Substitutions in a minibinder against a carboxymuconolactone decarboxylase family protein

The starting design is an 87-residue helical minibinder set against the helices of a carboxymuconolactone decarboxylase family protein from Actinomycetes. All structures and outcomes here are computed predictions, with no experimental check.

Target sequence: MVDPVSNPDETTRNRSRQLVTLGMLAARGGCERELTVHAKAALTAGLTSEELLETALHSAVYCGFPRAMEFMFTIKKVLAEHELLSAS

Starting design: SRETHRKAMNILRNYMRSAISNPGSSPSDDFDLMIKAAEKILKVYKKGIKKASGEDLKEAKEEQEHFKGGHKYFKAMYEKAKAEENQ

Co-folded model of the target and the binder:
């Protein structure tokens, strides 16, 4: 994982790749395991919960409301786990 | 139109934030939020369609159909989740 503070151009490319990956997995459907892995990777790469939420929101128009909300539910589970780890 | 789309997305964003902010909510509670979001969004498209013409009307109707489908989907998911939670 690239340190998001130390290399702004690489950080932008990494963030963009994560967003594209998440959007493609959401559109494919049935990819909960992969969505979980890549949502965690996105948070490690420095994407915020708001950026993940916006990705799910945007996907609703193109891959349909149910798939976008299943992606949102995956994000919710990952954020809850991440916050628990941060609190301990 | 772009205004109708923006209004719909703002509603959905707010409901998504509500779902995310409650990690202890039951599956049926989350599905109910999505049903409510779809209902409000469908009202926005109903109004937007009345004011639209041409390409904007075609787009608005397509978007409305996506949310009608989602509304039906989450109603079914709600009932399934409710039944499982009561066992």
């Amino acid at each position: 994982m690239v340190d998001p503070v130390s290399n702004p151009d690489e950080t932008t490319r990494n963030r963009s790749r994560q967003l594209v990956t998440l959007g493609m997995l959401a559109a494919r459907g049935g990819c909960e395991r992969e969505l979980t892995v890549h949502a965690k990777a996105a948070l490690t790469a420095g994407l915020t919960s708001e950026e993940l939420l916006e990705t799910a929101l945007h996907s609703a128009v193109y891959c349909g409301f149910p798939r976008a909300m299943e992606f949102m539910f995956t994000i919710k589970k990952v954020l809850a786990e991440h916050e628990l780890l941060s609190a301990s | 139109s772009r205004e109708t789309h923006r209004k719909a997305m703002n509603i959905l964003r707010n409901y998504m934030r509500s779902a995310i902010s409650n990690p202890g909510s039951s599956p049926s509670d989350d599905f109910d939020l999505m049903i409510k979001a779809a209902e409000k969004i469908l009202k926005v498209y109903k109004k937007g369609i009345k004011k639209a013409s041409g390409e904007d009307l075609k787009e608005a109707k397509e978007e409305q159909e996506h949310f009608k489908g989602g509304h039906k989907y989450f109603k079914a998911m709600y009932e399934k989740a409710k039944a499982e939670e009561n066992q």

The binder's first helix lays M9, L12, M16 and I20 along a hydrophobic surface formed by target L53, A56, L57, V61, F65, M69 and M72, while R13 and R17 form salt bridges with target E54 and E50. The following loop and the second helix meet target F73 and K76, and the third helix brings aromatic side chains to target F65 and P66. Substitutions always name binder residues, and each design is compared with the parent sequence, the best one so far.

Hypothetically, would M16R make this binder worse or better at binding the target? Far worse, by prediction. Binder M16 sits mid-helix among target L53, A56, L57, M69 and M72, and with arginine there the complex cannot be modelled reliably. The likely cause is a charge buried among hydrophobic side chains.

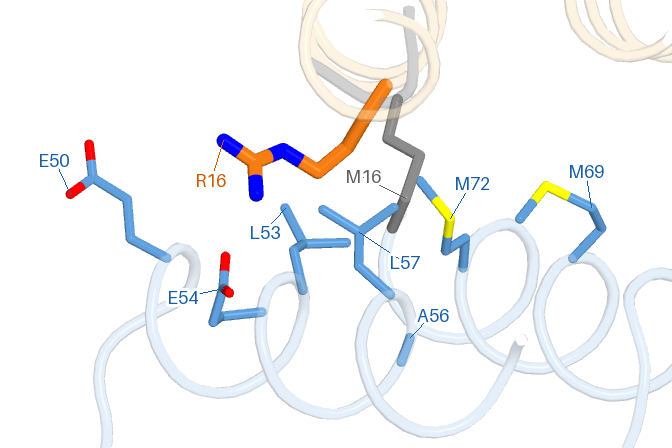
M16R near target L53, A56, L57, M69 and M72, with the old side chain gray, the new one orange and target residues blue. Only one of the repeated predictions is pictured each time, with dashes for its possible hydrogen bonds; the text goes by what most predictions agree on, which may be fewer bonds.

Is L12I+P23G+F74Y a predicted improvement or a regression? A large regression, with no dependable binding arrangement. In the parent sequence, L12 and F74 both lie against target F65 and M69, while P23 only grazes the target from the loop. Reshaping that hydrophobic cluster or loosening the loop could be responsible.

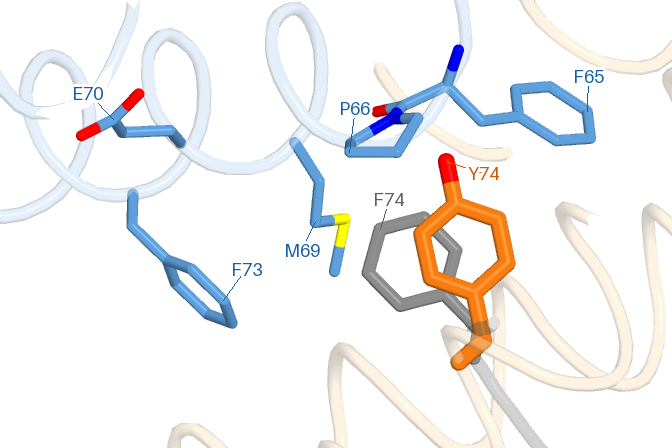
F74Y beside target F65, P66, M69 and E70.

Can I order L12I+I20L+F74Q without worrying about losing binding? No, predicted binding drops sharply. I12 keeps only target L57, and Q74 only target M69, so both let go of target F65. L20 trades target M72 for K76, and binder M16 loses target A56. Thinner hydrophobic coverage plausibly explains the drop, though no substitution is isolated.

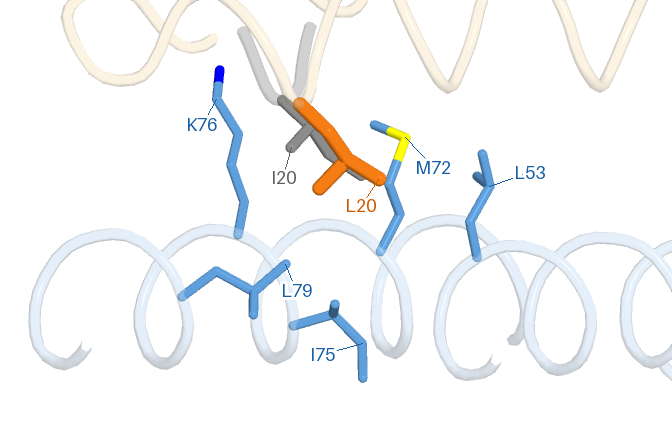
I20L among target L53, M72, I75, K76 and L79.

Does A19Q reduce the binder's predicted affinity? Yes, greatly. In the first helix, A19 touches target M72 and makes a backbone hydrogen bond to target K76. Glutamine keeps the first contact but loses the bond, and binder M34 comes away from target M72. A longer side chain may disturb the close fit here.

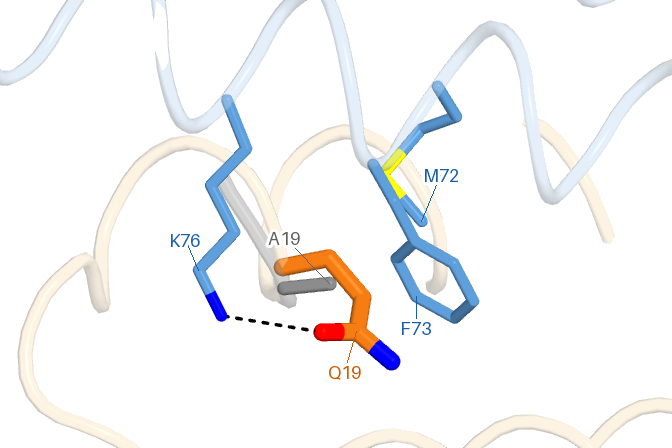
A19Q beside target M72, F73 and K76.

Would I20D make modelled binding worse or better? Far worse. Binder I20 covers target L53 and M72 at the end of the first helix, and the aspartate design finds no convincing position on the target. A short, charged side chain probably sheds water at a cost while covering little of this greasy patch.

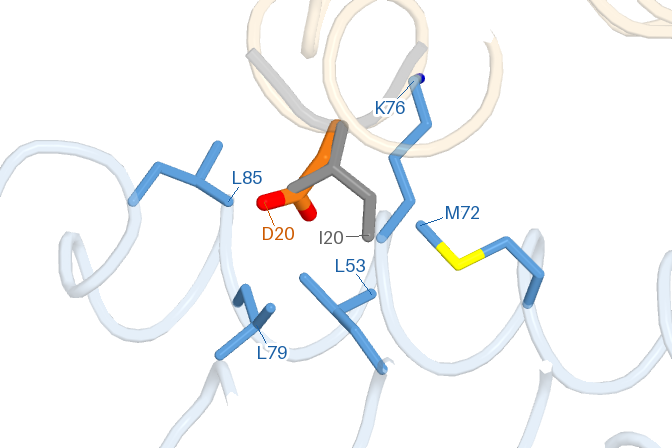
I20D among target L53, M72, K76 and L79.

In terms of predicted binding, is A19V+F31E+M34A an improvement or a regression? A regression. V19 meets target F73 and K76 but loses target M72 and the backbone hydrogen bond. In the second helix, E31 still touches target F73, while A34 gives up target M69 and M72. Binder I20 gains target L79 and S25 gains a backbone bond to target K76, apparently too little compensation.

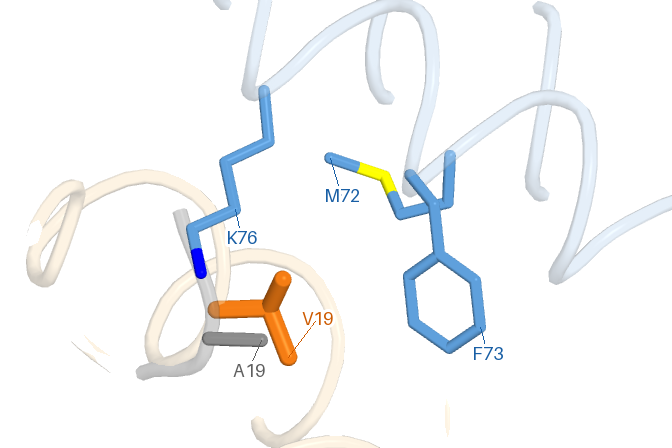
A19V next to target M72, F73 and K76.

Can I order M9S+L12Q+P23E and expect to keep binding? No, binding likely falls steeply, and the modelled placement becomes unreliable. Binder M9 and L12 together cover target L57, V61, F65 and M69. Making both polar probably strips the first helix of much of its grip, although the loop substitution may contribute.

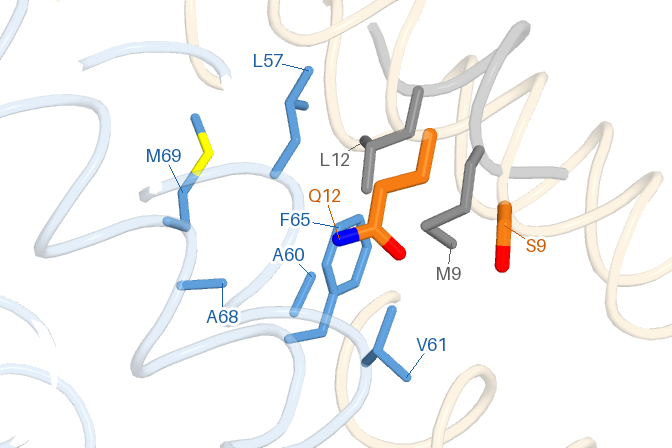
L12Q and M9S near target L57, V61, F65 and M69.

Does L12A+A19Q+F67L lower the computed affinity? Yes, by a wide margin, leaving no trustworthy complex to inspect. Binder L12 and F67 both touch target F65, and both get smaller here. Since A19Q is already very costly alone, this design says little about the other two.

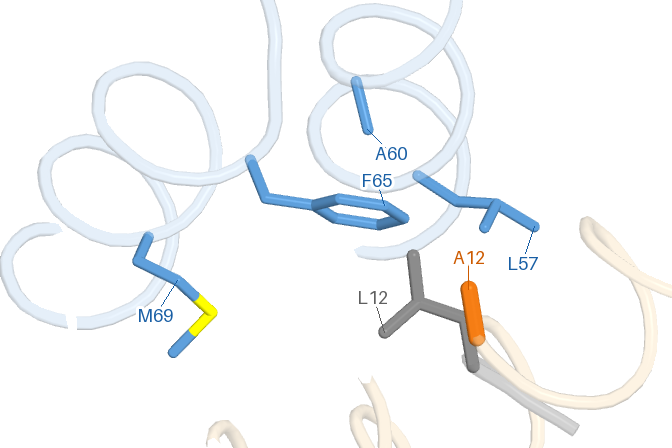
L12A near target L57, A60, F65 and M69.

Hypothetically, would P23A make binding worse or better? Neither, according to the prediction. Proline brushes target K76 and A80 from the loop, and alanine brushes only K76, so this side chain seems to contribute little. The starting design remains the parent sequence.

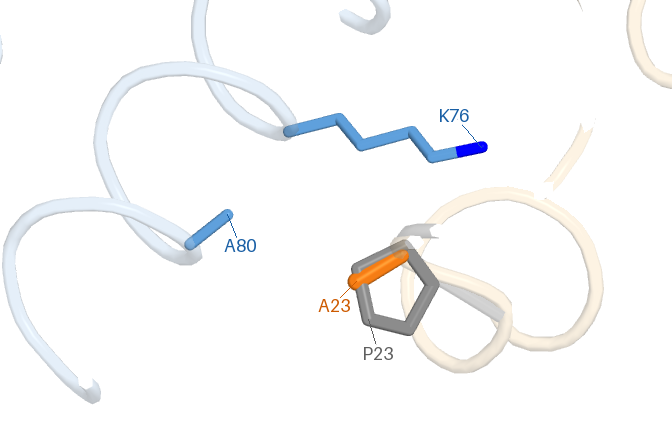
P23A beside target K76 and A80.

Is L12F an improvement or a regression in predicted binding? An improvement, and it becomes the parent sequence. Phenylalanine keeps target L57 and F65 while losing target M69. Elsewhere, binder H66 gains target F65, I20 reaches target K76 and S25 adds a backbone hydrogen bond to it, though M34 loses target M72. The larger ring may suit the space beside target F65 and help seat the other helices.

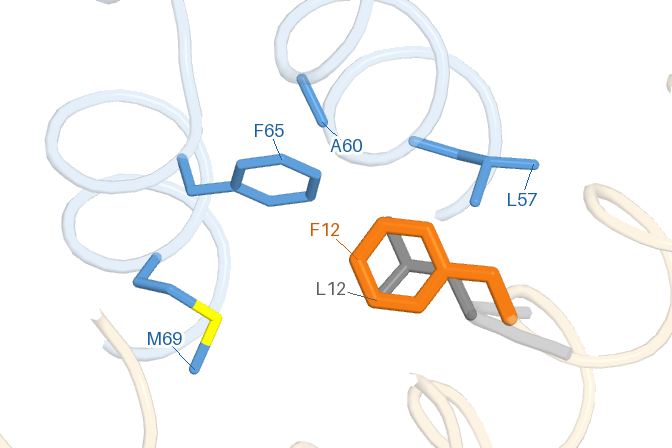
L12F among target L57, A60, F65 and M69.

Can I order R17D+N22W+D30W without risking binding? No, a large loss is expected, and the binder has no reliable placement. In the parent sequence, R17 pairs with target E50, N22 bonds through its backbone to target K76, and D30 pairs with that same lysine. Aspartate would probably repel target E50, while the tryptophans may crowd K76 and remove its charged partner.

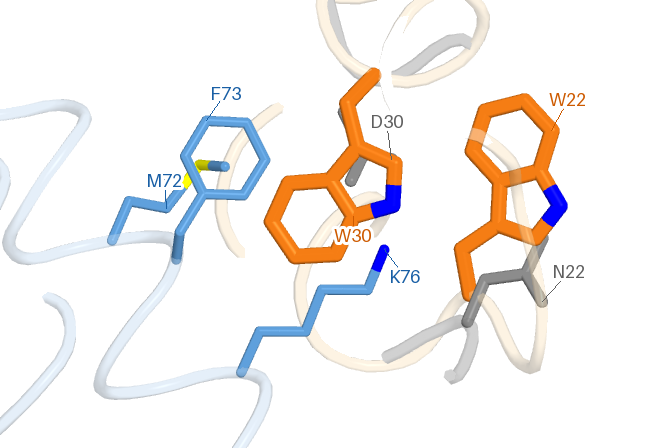
D30W and N22W near target M72, F73 and K76, with the variant laid onto the earlier design's pose.

Does F12V+S25Y+G70V reduce predicted affinity? Yes, substantially. V12 holds target F65 but loses L57. Y25 exchanges serine's hydrogen bonds to target K76 for side-chain contact with target K76, K77 and A80, and V70 presses against target F65 and P66. The binder shifts, pulling M9 off target L57 and V61 and breaking the salt bridge from R13 to target E54. The added bulk may be displacing the first helix.

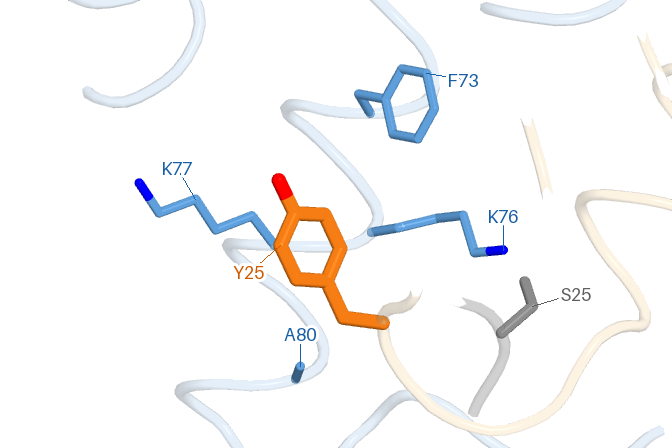
S25Y near target F73, K76, K77 and A80, with the old binder laid onto the new pose.

Would F12V+M16K+R17H leave modelled binding worse or better? Much worse, with no credible arrangement on the target. It shrinks the side chain against target L57 and F65, puts a charge against target L53 and M72, and removes the arginine paired with target E50. Lysine at 16 echoes M16R, but any of these could matter.

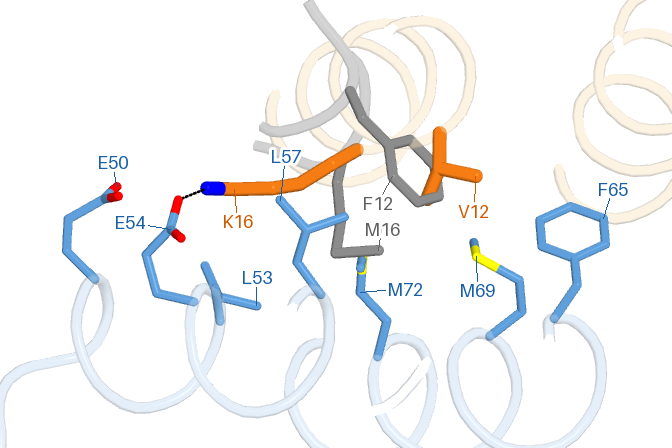
M16K and F12V near target L53, L57, F65, M69 and M72.

Is A19L+I20L+F74Y a predicted improvement or a regression? A major regression. L19 adds target F73 and K76, L20 adds target I75 and L79, and Y74 keeps target F65 and M69. However, binder M9 loses target V61, F31 loses target M69, and S25 loses its backbone bond to target K76. Extra contact at one end of the helix may come at the expense of the overall fit.

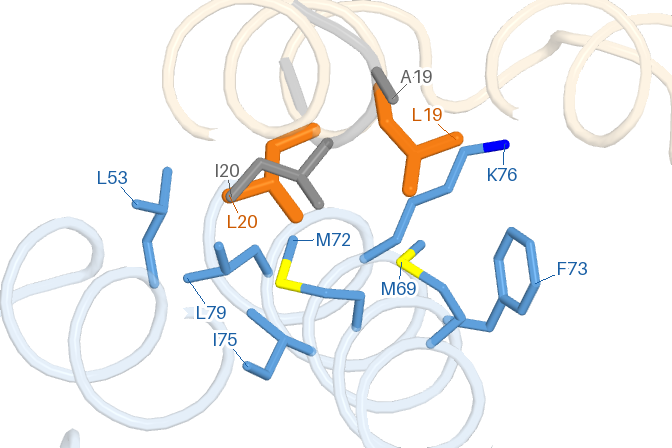
I20L and A19L near target L53, M72, F73, I75, K76 and L79.

Can I order P27K+M34L+H66F without worrying about binding? Yes, binding is predicted to improve, and all three substitutions join L12F in the parent sequence. In the third helix, F66 replaces histidine's hydrogen bond to the backbone of target A60 with nonpolar contact, and keeps target F65. K27 rests on target F73, which proline only skimmed, while L34 touches the target only lightly. Binder F12 gains target M69, as F31 loses it and A19 eases off target M72. Better coverage around target F65 and F73 is a plausible reason, but the credit is shared.

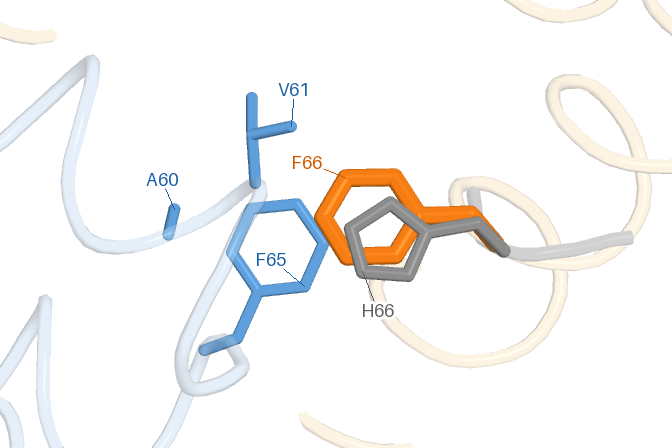
H66F beside target A60, V61 and F65.

Does R13Y+A19E+K27M weaken the computed affinity? Yes, severely. Y13 lies against target L53 and L57 but cannot keep the salt bridge to target E54. E19 makes only glancing contacts, and M27 stays on target F73. Binder M16 also loses target A56, and S25 its backbone bond to target K76. The missing charge pair and a larger residue at 19 are both suspects.

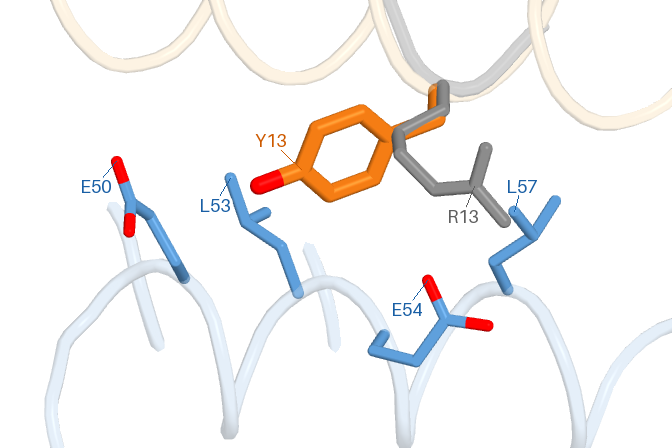
R13Y near target E50, L53, E54 and L57.

Hypothetically, would F12Y+I20M+F67M make binding worse or better? Far worse, as modelled. Y12 loses target M69, M20 swaps target K76 for I75, and M67 stays with target F65. Binder A19 regains its backbone bond to target K76, but M9 leaves target L57 and V61, and M16 leaves A56. The first helix seems less well seated, possibly because tyrosine brings a hydroxyl into a hydrophobic spot.

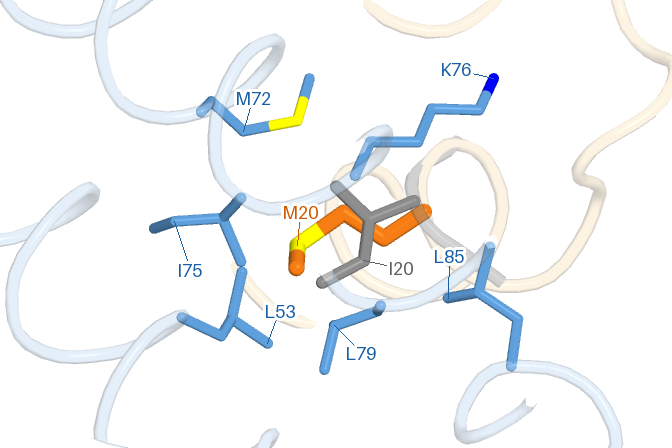
I20M among target L53, M72, I75, K76 and L79.

Is H5S+F12L+L34M an improvement or a regression in predicted binding? Neither; it performs on par, and the parent sequence stays. Position 5 has no steady contact either way. L12 keeps target L57 and F65 but loses M69, which binder M34 and F31 now cover. A19 regains target M72, while M16 loses target A56 and F66 loses A60. These exchanges may cancel out, suggesting that phenylalanine's advantage at 12 depends on its neighbours.

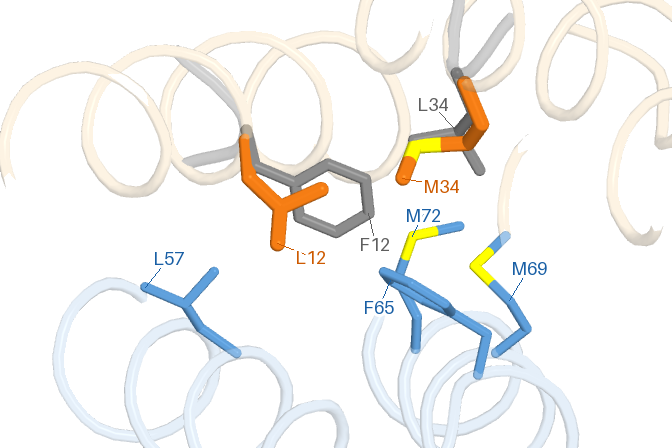
F12L and L34M near target L57, F65, M69 and M72.

Which design is best overall? The one carrying L12F+P27K+M34L+H66F, which is predicted to bind far better than the start and has a confidently modelled interface.

Final design: SRETHRKAMNIFRNYMRSAISNPGSSKSDDFDLLIKAAEKILKVYKKGIKKASGEDLKEAKEEQEFFKGGHKYFKAMYEKAKAEENQ

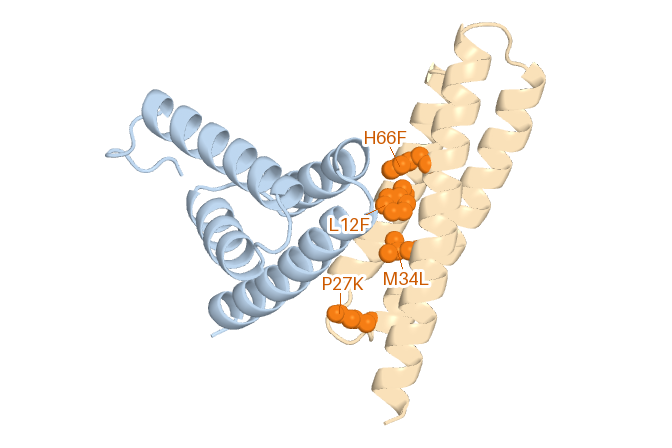
The whole final complex, with the target pale blue, the binder pale orange and side chains that differ from the start as orange spheres.

What does this target want from a binder? The predictions favor a hydrophobic stripe on the binder's first helix: M9 against target L57 and V61, phenylalanine or leucine at 12 against target L57 and F65, and M16 and I20 against target L53 and M72. They also favor aromatic residues at binder 66, 67, 73 and 74 around target F65, with K27 and F31 on target F73. At the edges, the best designs keep R13 and R17 paired with target E54 and E50, and N22, S25 and D30 bonded to target K76. Much of this support comes from combined substitutions or from contacts that persist.

The clearest things the predictions argue against are arginine at binder 16, aspartate at 20 and glutamine at 19, where every design with something larger than alanine fares worse. Designs with smaller, branched-at-the-backbone or polar replacements at 12, such as alanine, valine, isoleucine and glutamine, also do poorly, though always alongside other substitutions. Binder positions 5 and 23 appear more forgiving. Added contact is not enough in itself: the predictions favor bulk only where it leaves the first helix seated and the hydrogen bonds to target K76 in place.